Client: An arginine stands on a strand of this site, among other positively charged side chains. The protein is a RelE/ParE family toxin from a type II toxin-antitoxin system, and I have a 94-residue minibinder for it.

The target is: MYELKFDKNAADFLNKLEKEDKERIWDKLQQCKLNPFHFLEHLEDIEGFKLRVGDYRVVVDVDRTNNILHILKIGHRKNIYEN

The starting binder is: QELLDLDSPKNKSLMKAFHKAASKRVARNAPGDEKAKEFLDVIKGMIEEGGLLTADQIDQIIADFFKANPELAKKLDAEKVFDNLDDTLLLMEP

Modelled complex:
């Protein structure tokens, strides 16, 4: 089972969210701890992974040696083309 | 909205990664398509021009190209192109 470690900017972003969205992201991250590669997608031509949670995305670096999921960035999805 | 410096080494590297991913998608889905070539030239032009743009401005440049070229948008699956662009922009620094 993996441990979660948050970068400061990712933690700050998460703590500013409305309770409902914060809980959805947190619950999904707890699921990732048990089976990370079921939920994580590779970034295209960039080192690392992403996790999708509703309209949010979470950038994750996986440390398999120490069983750590580093939560590097959390952002809101911006799909201007579909507007 | 924050201005992104496309001359920063990190942001330029991220835009180059986006261009590379877009080039692979063009090669798979639209080989020989002249509008696909123009699409890649738009991305390359942003990288070469550099300067300051917001994430919304970068998104809008790509969105405007696909709105003007709807058949290309279908060939390249514009939704997936924007999914990748949004990941790229999230990682950029101001």
């Amino acid at each position: 089972m993996y441990e979660l470690k948050f970068d400061k900017n990712a933690a700050d972003f998460l703590n500013k969210l409305e309770k409902e969205d914060k809980e959805r992201i947190w619950d999904k991250l707890q699921q990732c701890k048990l089976n990370p590669f079921h939920f994580l997608e590779h970034l295209e031509d960039i080192e690392g992974f992403k996790l999708r949670v509703g309209d949010y995305r979470v950038v994750v670096d996986v440390d398999r040696t120490n069983n750590i999921l580093h939560i590097l960035k959390i952002g809101h999805r911006k799909n201007i083309y579909e507007n | 909205q924050e201005l992104l410096d496309l001359d920063s080494p990190k942001n330029k590297s991220l835009m180059k990664a986006f261009h590379k991913a877009a080039s692979k998608r063009v090669a798979r889905n639209a080989p020989g398509d002249e509008k696909a070539k123009e699409f890649l030239d738009v991305i390359k032009g942003m990288i070469e021009e550099g300067g300051l743009l917001t994430a919304d401005q970068i998104d809008q440049i790509i969105a405007d190209f696909f709105k003007a070229n709807p058949e290309l948008a279908k060939k390249l699956d514009a939704e997936k192109v924007f999914d990748n662009l949004d990941d790229t922009l999230l990682l950029m620094e101001p």

Consultant: That is the target's Arg57, near Lys50 and Arg52. Flanking loops carry acidic Glu44 and Asp45, basic Arg77 and Lys78, and hydrophobic Ile46, Ile80 and Tyr81. All structures and outcomes here are computed, with no experiment behind them. Each variant is compared with the reference, the best design so far.

Client: What do A55S and D59I do in binder helix 3?

Consultant: Together they are predicted to be neutral. Ser55 grazes target Lys78, which Ala55 does not steadily reach. Position 59 trades packing on target Ile80 for packing on Lys78, perhaps an even exchange.

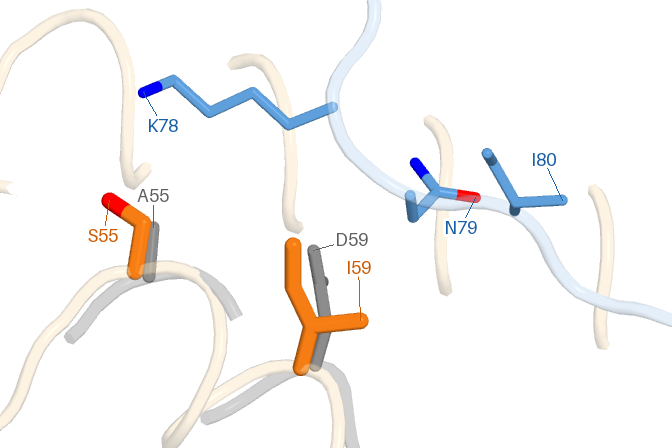
Mutations D59I and A55S near target Lys78, Asn79 and Ile80, with old side chains gray, new ones orange and target residues blue. These views use one predicted model apiece and draw its polar contacts as dashes; only those that persist from model to model count as bonds in the text.

Client: And A55Q alone?

Consultant: It is predicted to be tolerated, without gain. Even the longer glutamine only brushes target Lys78, suggesting a peripheral position.

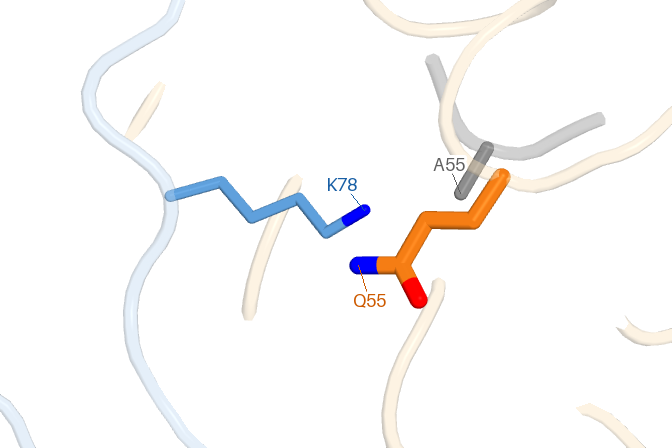
Mutation A55Q near target Lys78.

Client: How about K20Y in helix 1 with L91M in helix 5?

Consultant: Predicted affinity is lower. In the reference, Lys20 rests against target Asp45, and Leu91 against target Ile46 and Val59. The variant has no reliable placement, so neither mutation can be singled out.

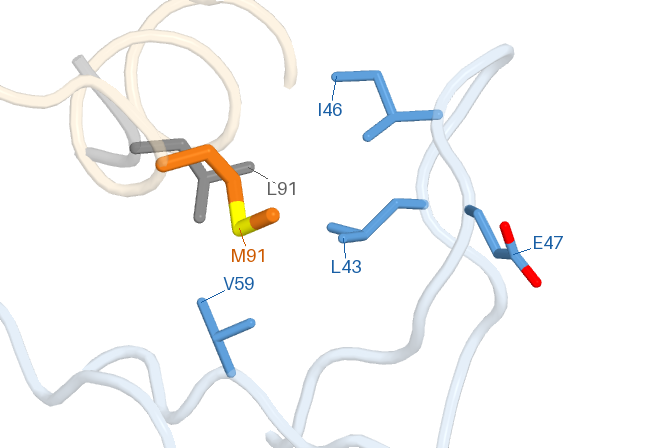
Mutation L91M near target Leu43, Ile46, Glu47 and Val59.

Client: What about L14Y in helix 1 with D83Q in helix 5?

Consultant: The pair is predicted to be highly deleterious, leaving the binding mode uncertain. Leu14 normally touches target Ile46, while Asp83 forms salt bridges with target Lys50, Arg52 and Arg57. Glutamine lacks the charge for those, though the bulkier tyrosine could also contribute.

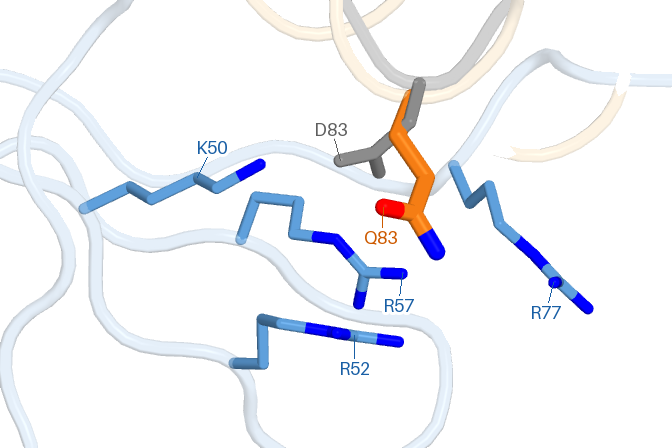
Mutation D83Q near target Lys50, Arg52, Arg57 and Arg77.

Client: And L91W?

Consultant: Predicted affinity is much lower, and no dependable complex emerges. Tryptophan may be too large for leucine's place against target Ile46 and Val59.

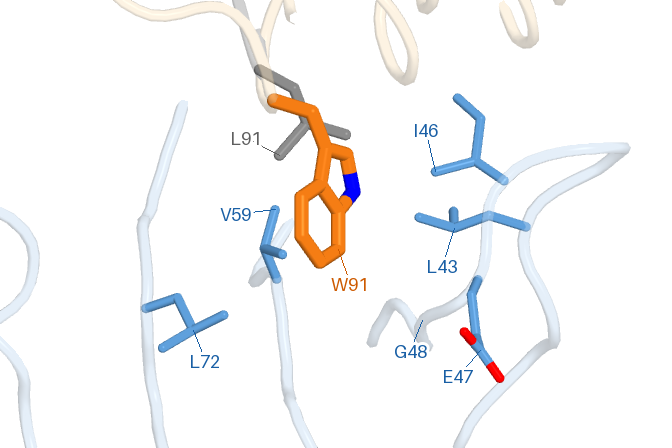
Mutation L91W near target Leu43, Ile46, Glu47, Gly48, Val59 and Leu72.

Client: What happens with D83F?

Consultant: It is predicted to be severely damaging, with no trustworthy pose. This mutation stands alone, so position 83 itself matters. Presumably an uncharged ring cannot replace a carboxylate among the target's Lys50, Arg52 and Arg57.

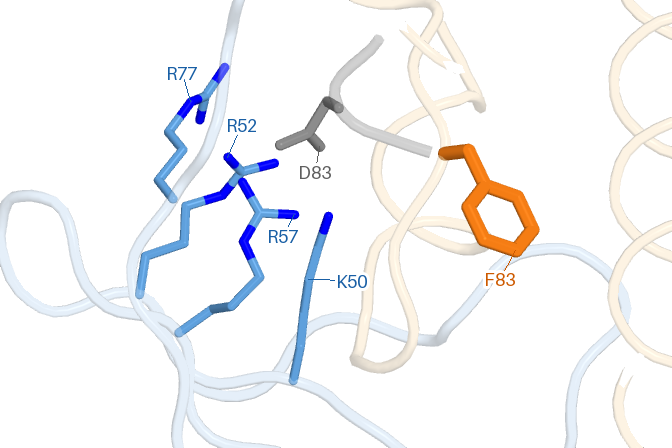
Mutation D83F, overlaid on the earlier design's pose, near target Lys50, Arg52, Arg57 and Arg77.

Client: How do F66Y in helix 3 and L90Y in helix 5 fare?

Consultant: Predicted affinity is far lower, and the docking is unresolved. In the reference, Phe66 meets target Tyr81, while Leu90 lies against target Arg57, Lys73 and Gly75, with a backbone hydrogen bond to Lys73. Either tyrosine might disturb that packing.

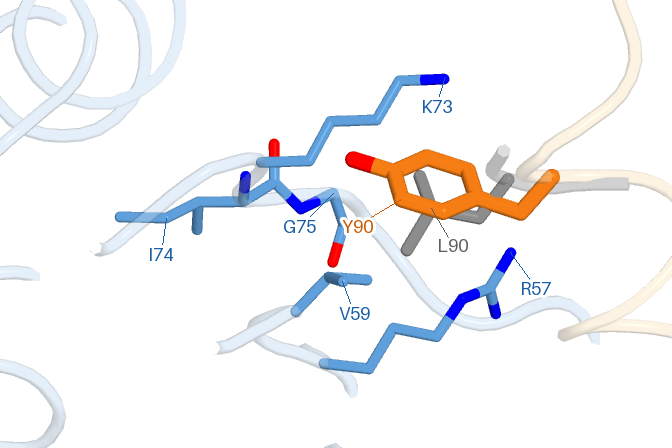
Mutation L90Y near target Arg57, Val59, Lys73, Ile74 and Gly75.

Client: And L14F with D83P?

Consultant: They are predicted to be strongly deleterious, without a credible pose. Phenylalanine enlarges the residue facing target Ile46. Proline removes Asp83's charge and may distort helix 5. The effects are inseparable, but every variant lacking Asp83 fares badly.

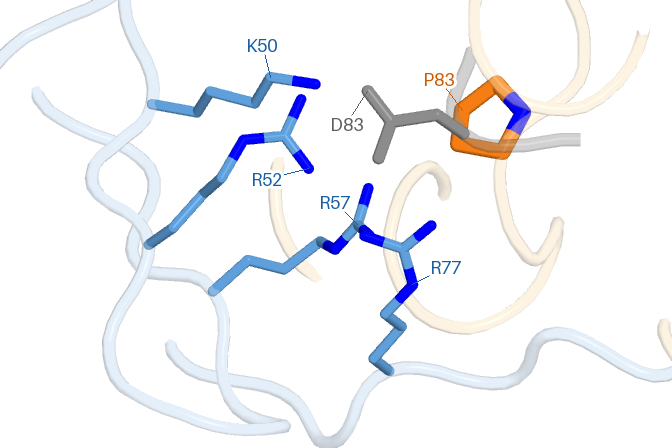
Mutation D83P, overlaid on the earlier design's pose, near target Lys50, Arg52, Arg57 and Arg77.

Client: What does D86E do in helix 5?

Consultant: It is predicted to be highly beneficial and becomes the reference. Asp86 only skims target Arg77, Lys78 and Asn79. Glu86 packs against target Arg57 and Arg77 and forms a salt bridge with the latter. One extra methylene apparently brings the same charge within reach. Binder Glu79 also gains a backbone hydrogen bond to target Asn79.

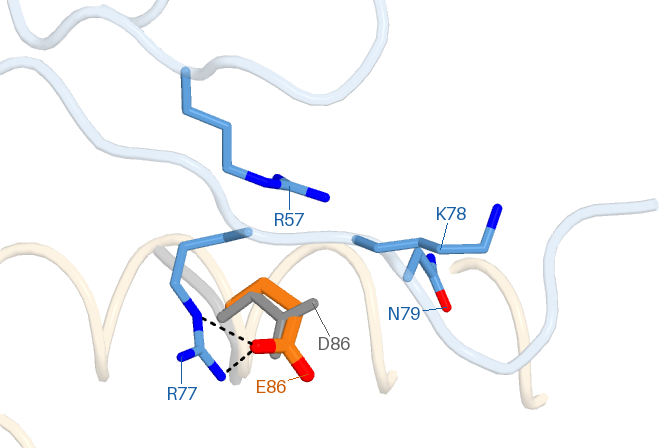
Mutation D86E near target Arg57, Arg77, Lys78 and Asn79.

Client: And F82L, on that helix?

Consultant: Predicted affinity is much lower. Phe82 spans target Ile80 and Tyr81, whereas leucine reaches only Tyr81. Binder Asp59 and Glu86 also lose their salt bridges to target Arg77, although Glu86 gains one to Arg57. The ring may help position this target loop.

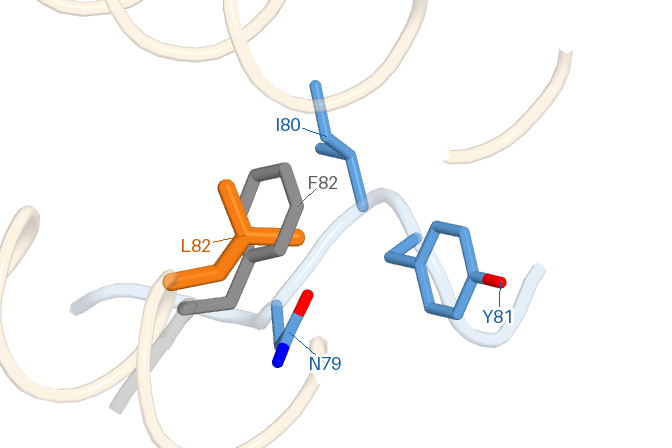
Mutation F82L near target Asn79, Ile80 and Tyr81.

Client: What about T88K, also in helix 5?

Consultant: It is predicted to be deleterious. Thr88 hardly meets target Ile46, while lysine lies against it and hydrogen-bonds to the backbone of target Glu44. However, binder Ala17 leaves Ile46, and Asp59 loses target Arg77. Those losses may outweigh the gains, though the contacts do not settle it.

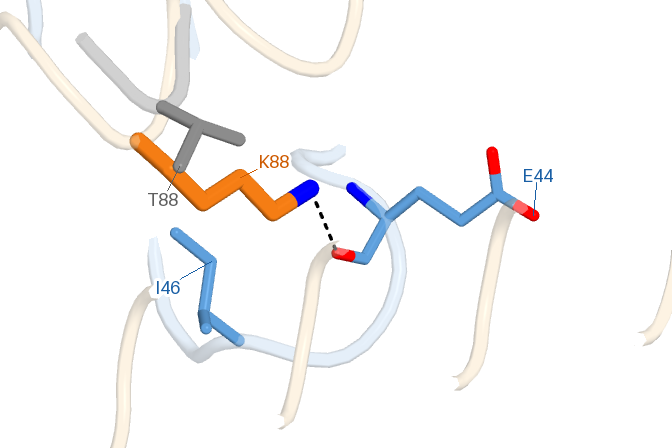
Mutation T88K near target Glu44 and Ile46.

Client: And D56E in helix 3?

Consultant: This is predicted to be neutral. Neither acid touches the target steadily, so the extra length seems irrelevant here.

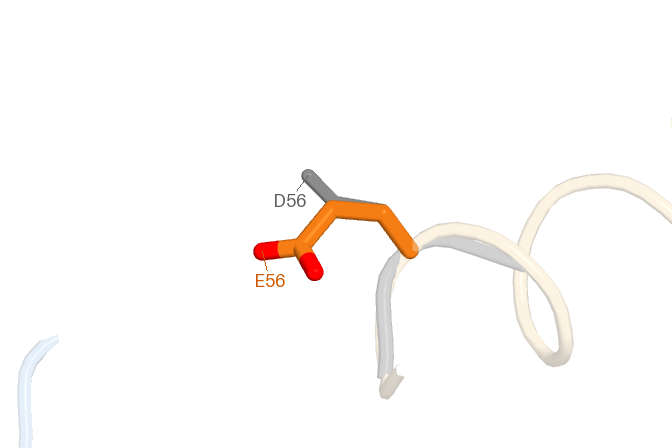
Mutation D56E, with no target residue close enough to be drawn.

Client: What does D59I do by itself on this reference?

Consultant: It is predicted to be very damaging. Asp59 now has a salt bridge with target Arg77, which isoleucine exchanges for packing on Lys78 and Ile80. The starting design lacks that bridge, which may explain why the same mutation is tolerated there alongside A55S.

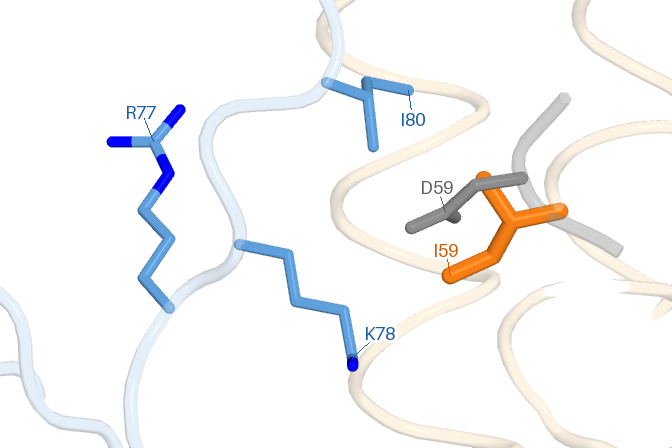
Mutation D59I near target Arg77, Lys78 and Ile80.

Client: How about A63E in helix 3 with T88K?

Consultant: Predicted affinity is lower. Ala63 grazes target Ile80 and Tyr81, and glutamate settles against Ile80. Lys88 again reaches target Glu44 and Ile46. The result resembles T88K alone, so Glu63 offers no evident rescue.

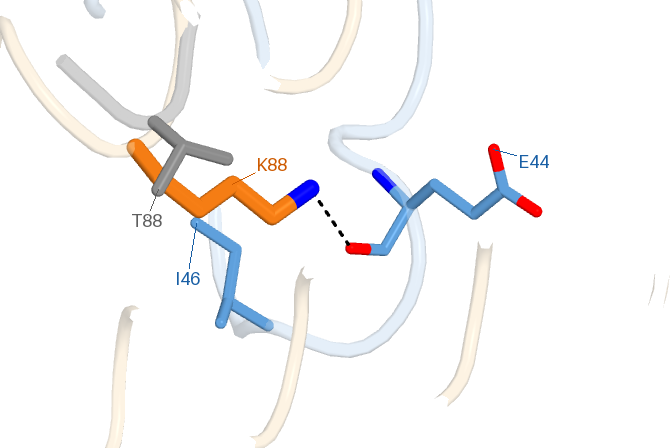
Mutation T88K near target Glu44 and Ile46.

Client: And D59I with A63E?

Consultant: The combination is predicted to be strongly deleterious. Ile59 again sits against target Lys78 and Ile80, Glu63 barely reaches Ile80, and both positions 59 and 86 lose their bridges to target Arg77. D59I alone could account for a drop this large.

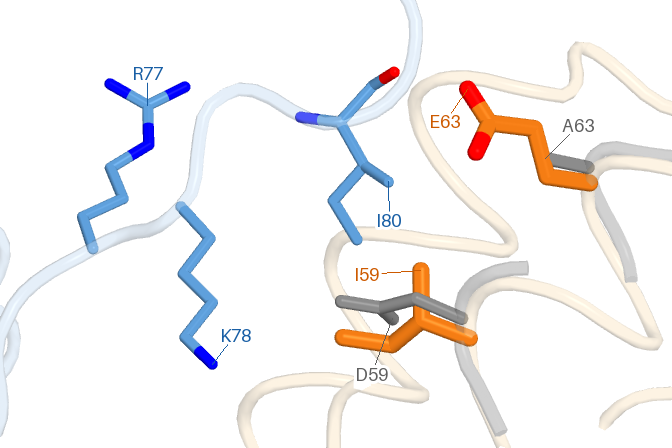
Mutations D59I and A63E near target Arg77, Lys78 and Ile80.

Client: What about A21S in helix 1 with T88K?

Consultant: The pair is predicted to be advantageous, and both mutations join Glu86 in the reference. Ala21 only brushes target Glu44 and Asp45. Serine packs against Glu44 and hydrogen-bonds to Asp45, including through the backbone, while Lys88 holds Glu44 and Ile46 as before. Since T88K alone lowers predicted affinity, serine appears to tip the balance, although it is never tried without the lysine. Binder Asp59 loses target Arg77 here too, so that bridge is not always needed, and Asp56 gains one to target Lys78.

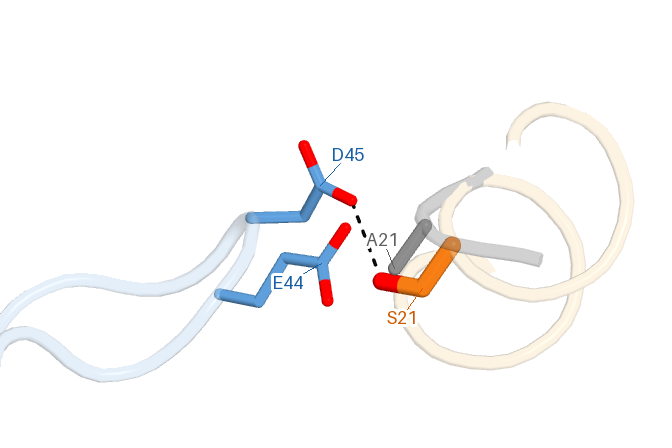
Mutation A21S near target Glu44 and Asp45.

Client: And E79D in helix 5?

Consultant: It is predicted to be neutral, so the reference stands. Binder Glu79 now forms a salt bridge with target Arg77, while the shorter aspartate only grazes target Tyr81. The contacts do not explain why that loss costs so little.

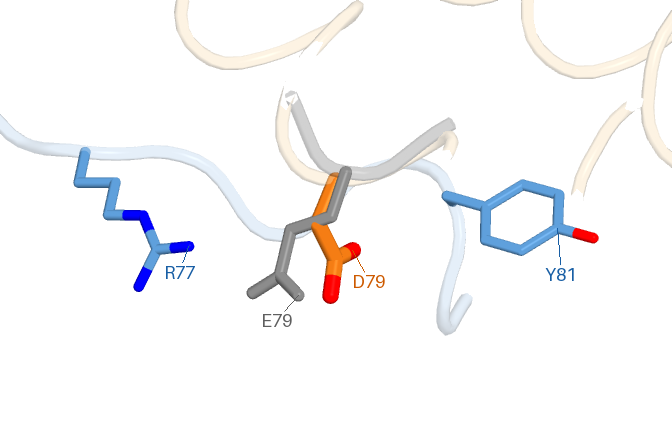
Mutation E79D near target Arg77 and Tyr81.

Client: Which design is best overall?

Consultant: The one carrying A21S, D86E and T88K, with a confidently modelled interface and much higher predicted affinity than the start.

Its sequence is: QELLDLDSPKNKSLMKAFHKSASKRVARNAPGDEKAKEFLDVIKGMIEEGGLLTADQIDQIIADFFKANPELAKKLDAEKVFDNLEDKLLLMEP

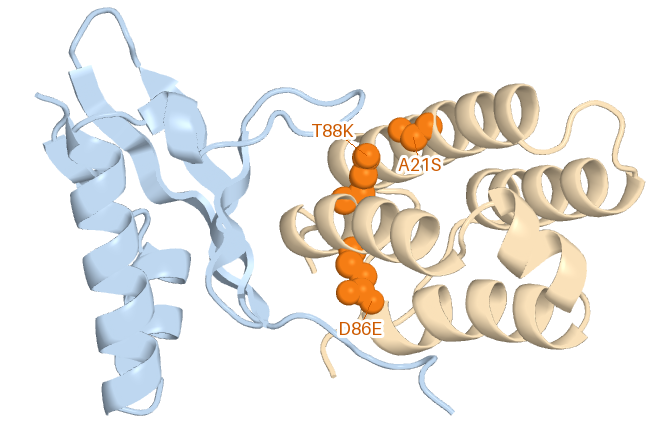
The whole final complex, with the target pale blue, the binder pale orange and side chains that differ from the start as orange spheres.

Client: So what does this target want from a binder?

Consultant: The predictions favor acids along helix 5 facing the target's basic patch: Asp83 and Asp87 toward Lys50 and Arg57, and the longer glutamate at 86 toward Arg57 and the Arg77 loop. They favor phenylalanine at 82 against target Tyr81, and keeping leucines at 90 and 91 against the strands, though Leu90 is only changed in a pair. At the target's acidic loop, they favor a small hydrogen-bonding serine at 21 together with Lys88, supported by binder Lys24's salt bridges to Glu44 and Asp45.

They argue against removing the charge at 83, shrinking Phe82 to leucine, placing tryptophan at 91, adding Lys88 without Ser21, or putting isoleucine at 59 once Glu86 is present. Binder positions 55, 56 and 79 appear tolerant of the mutations tried.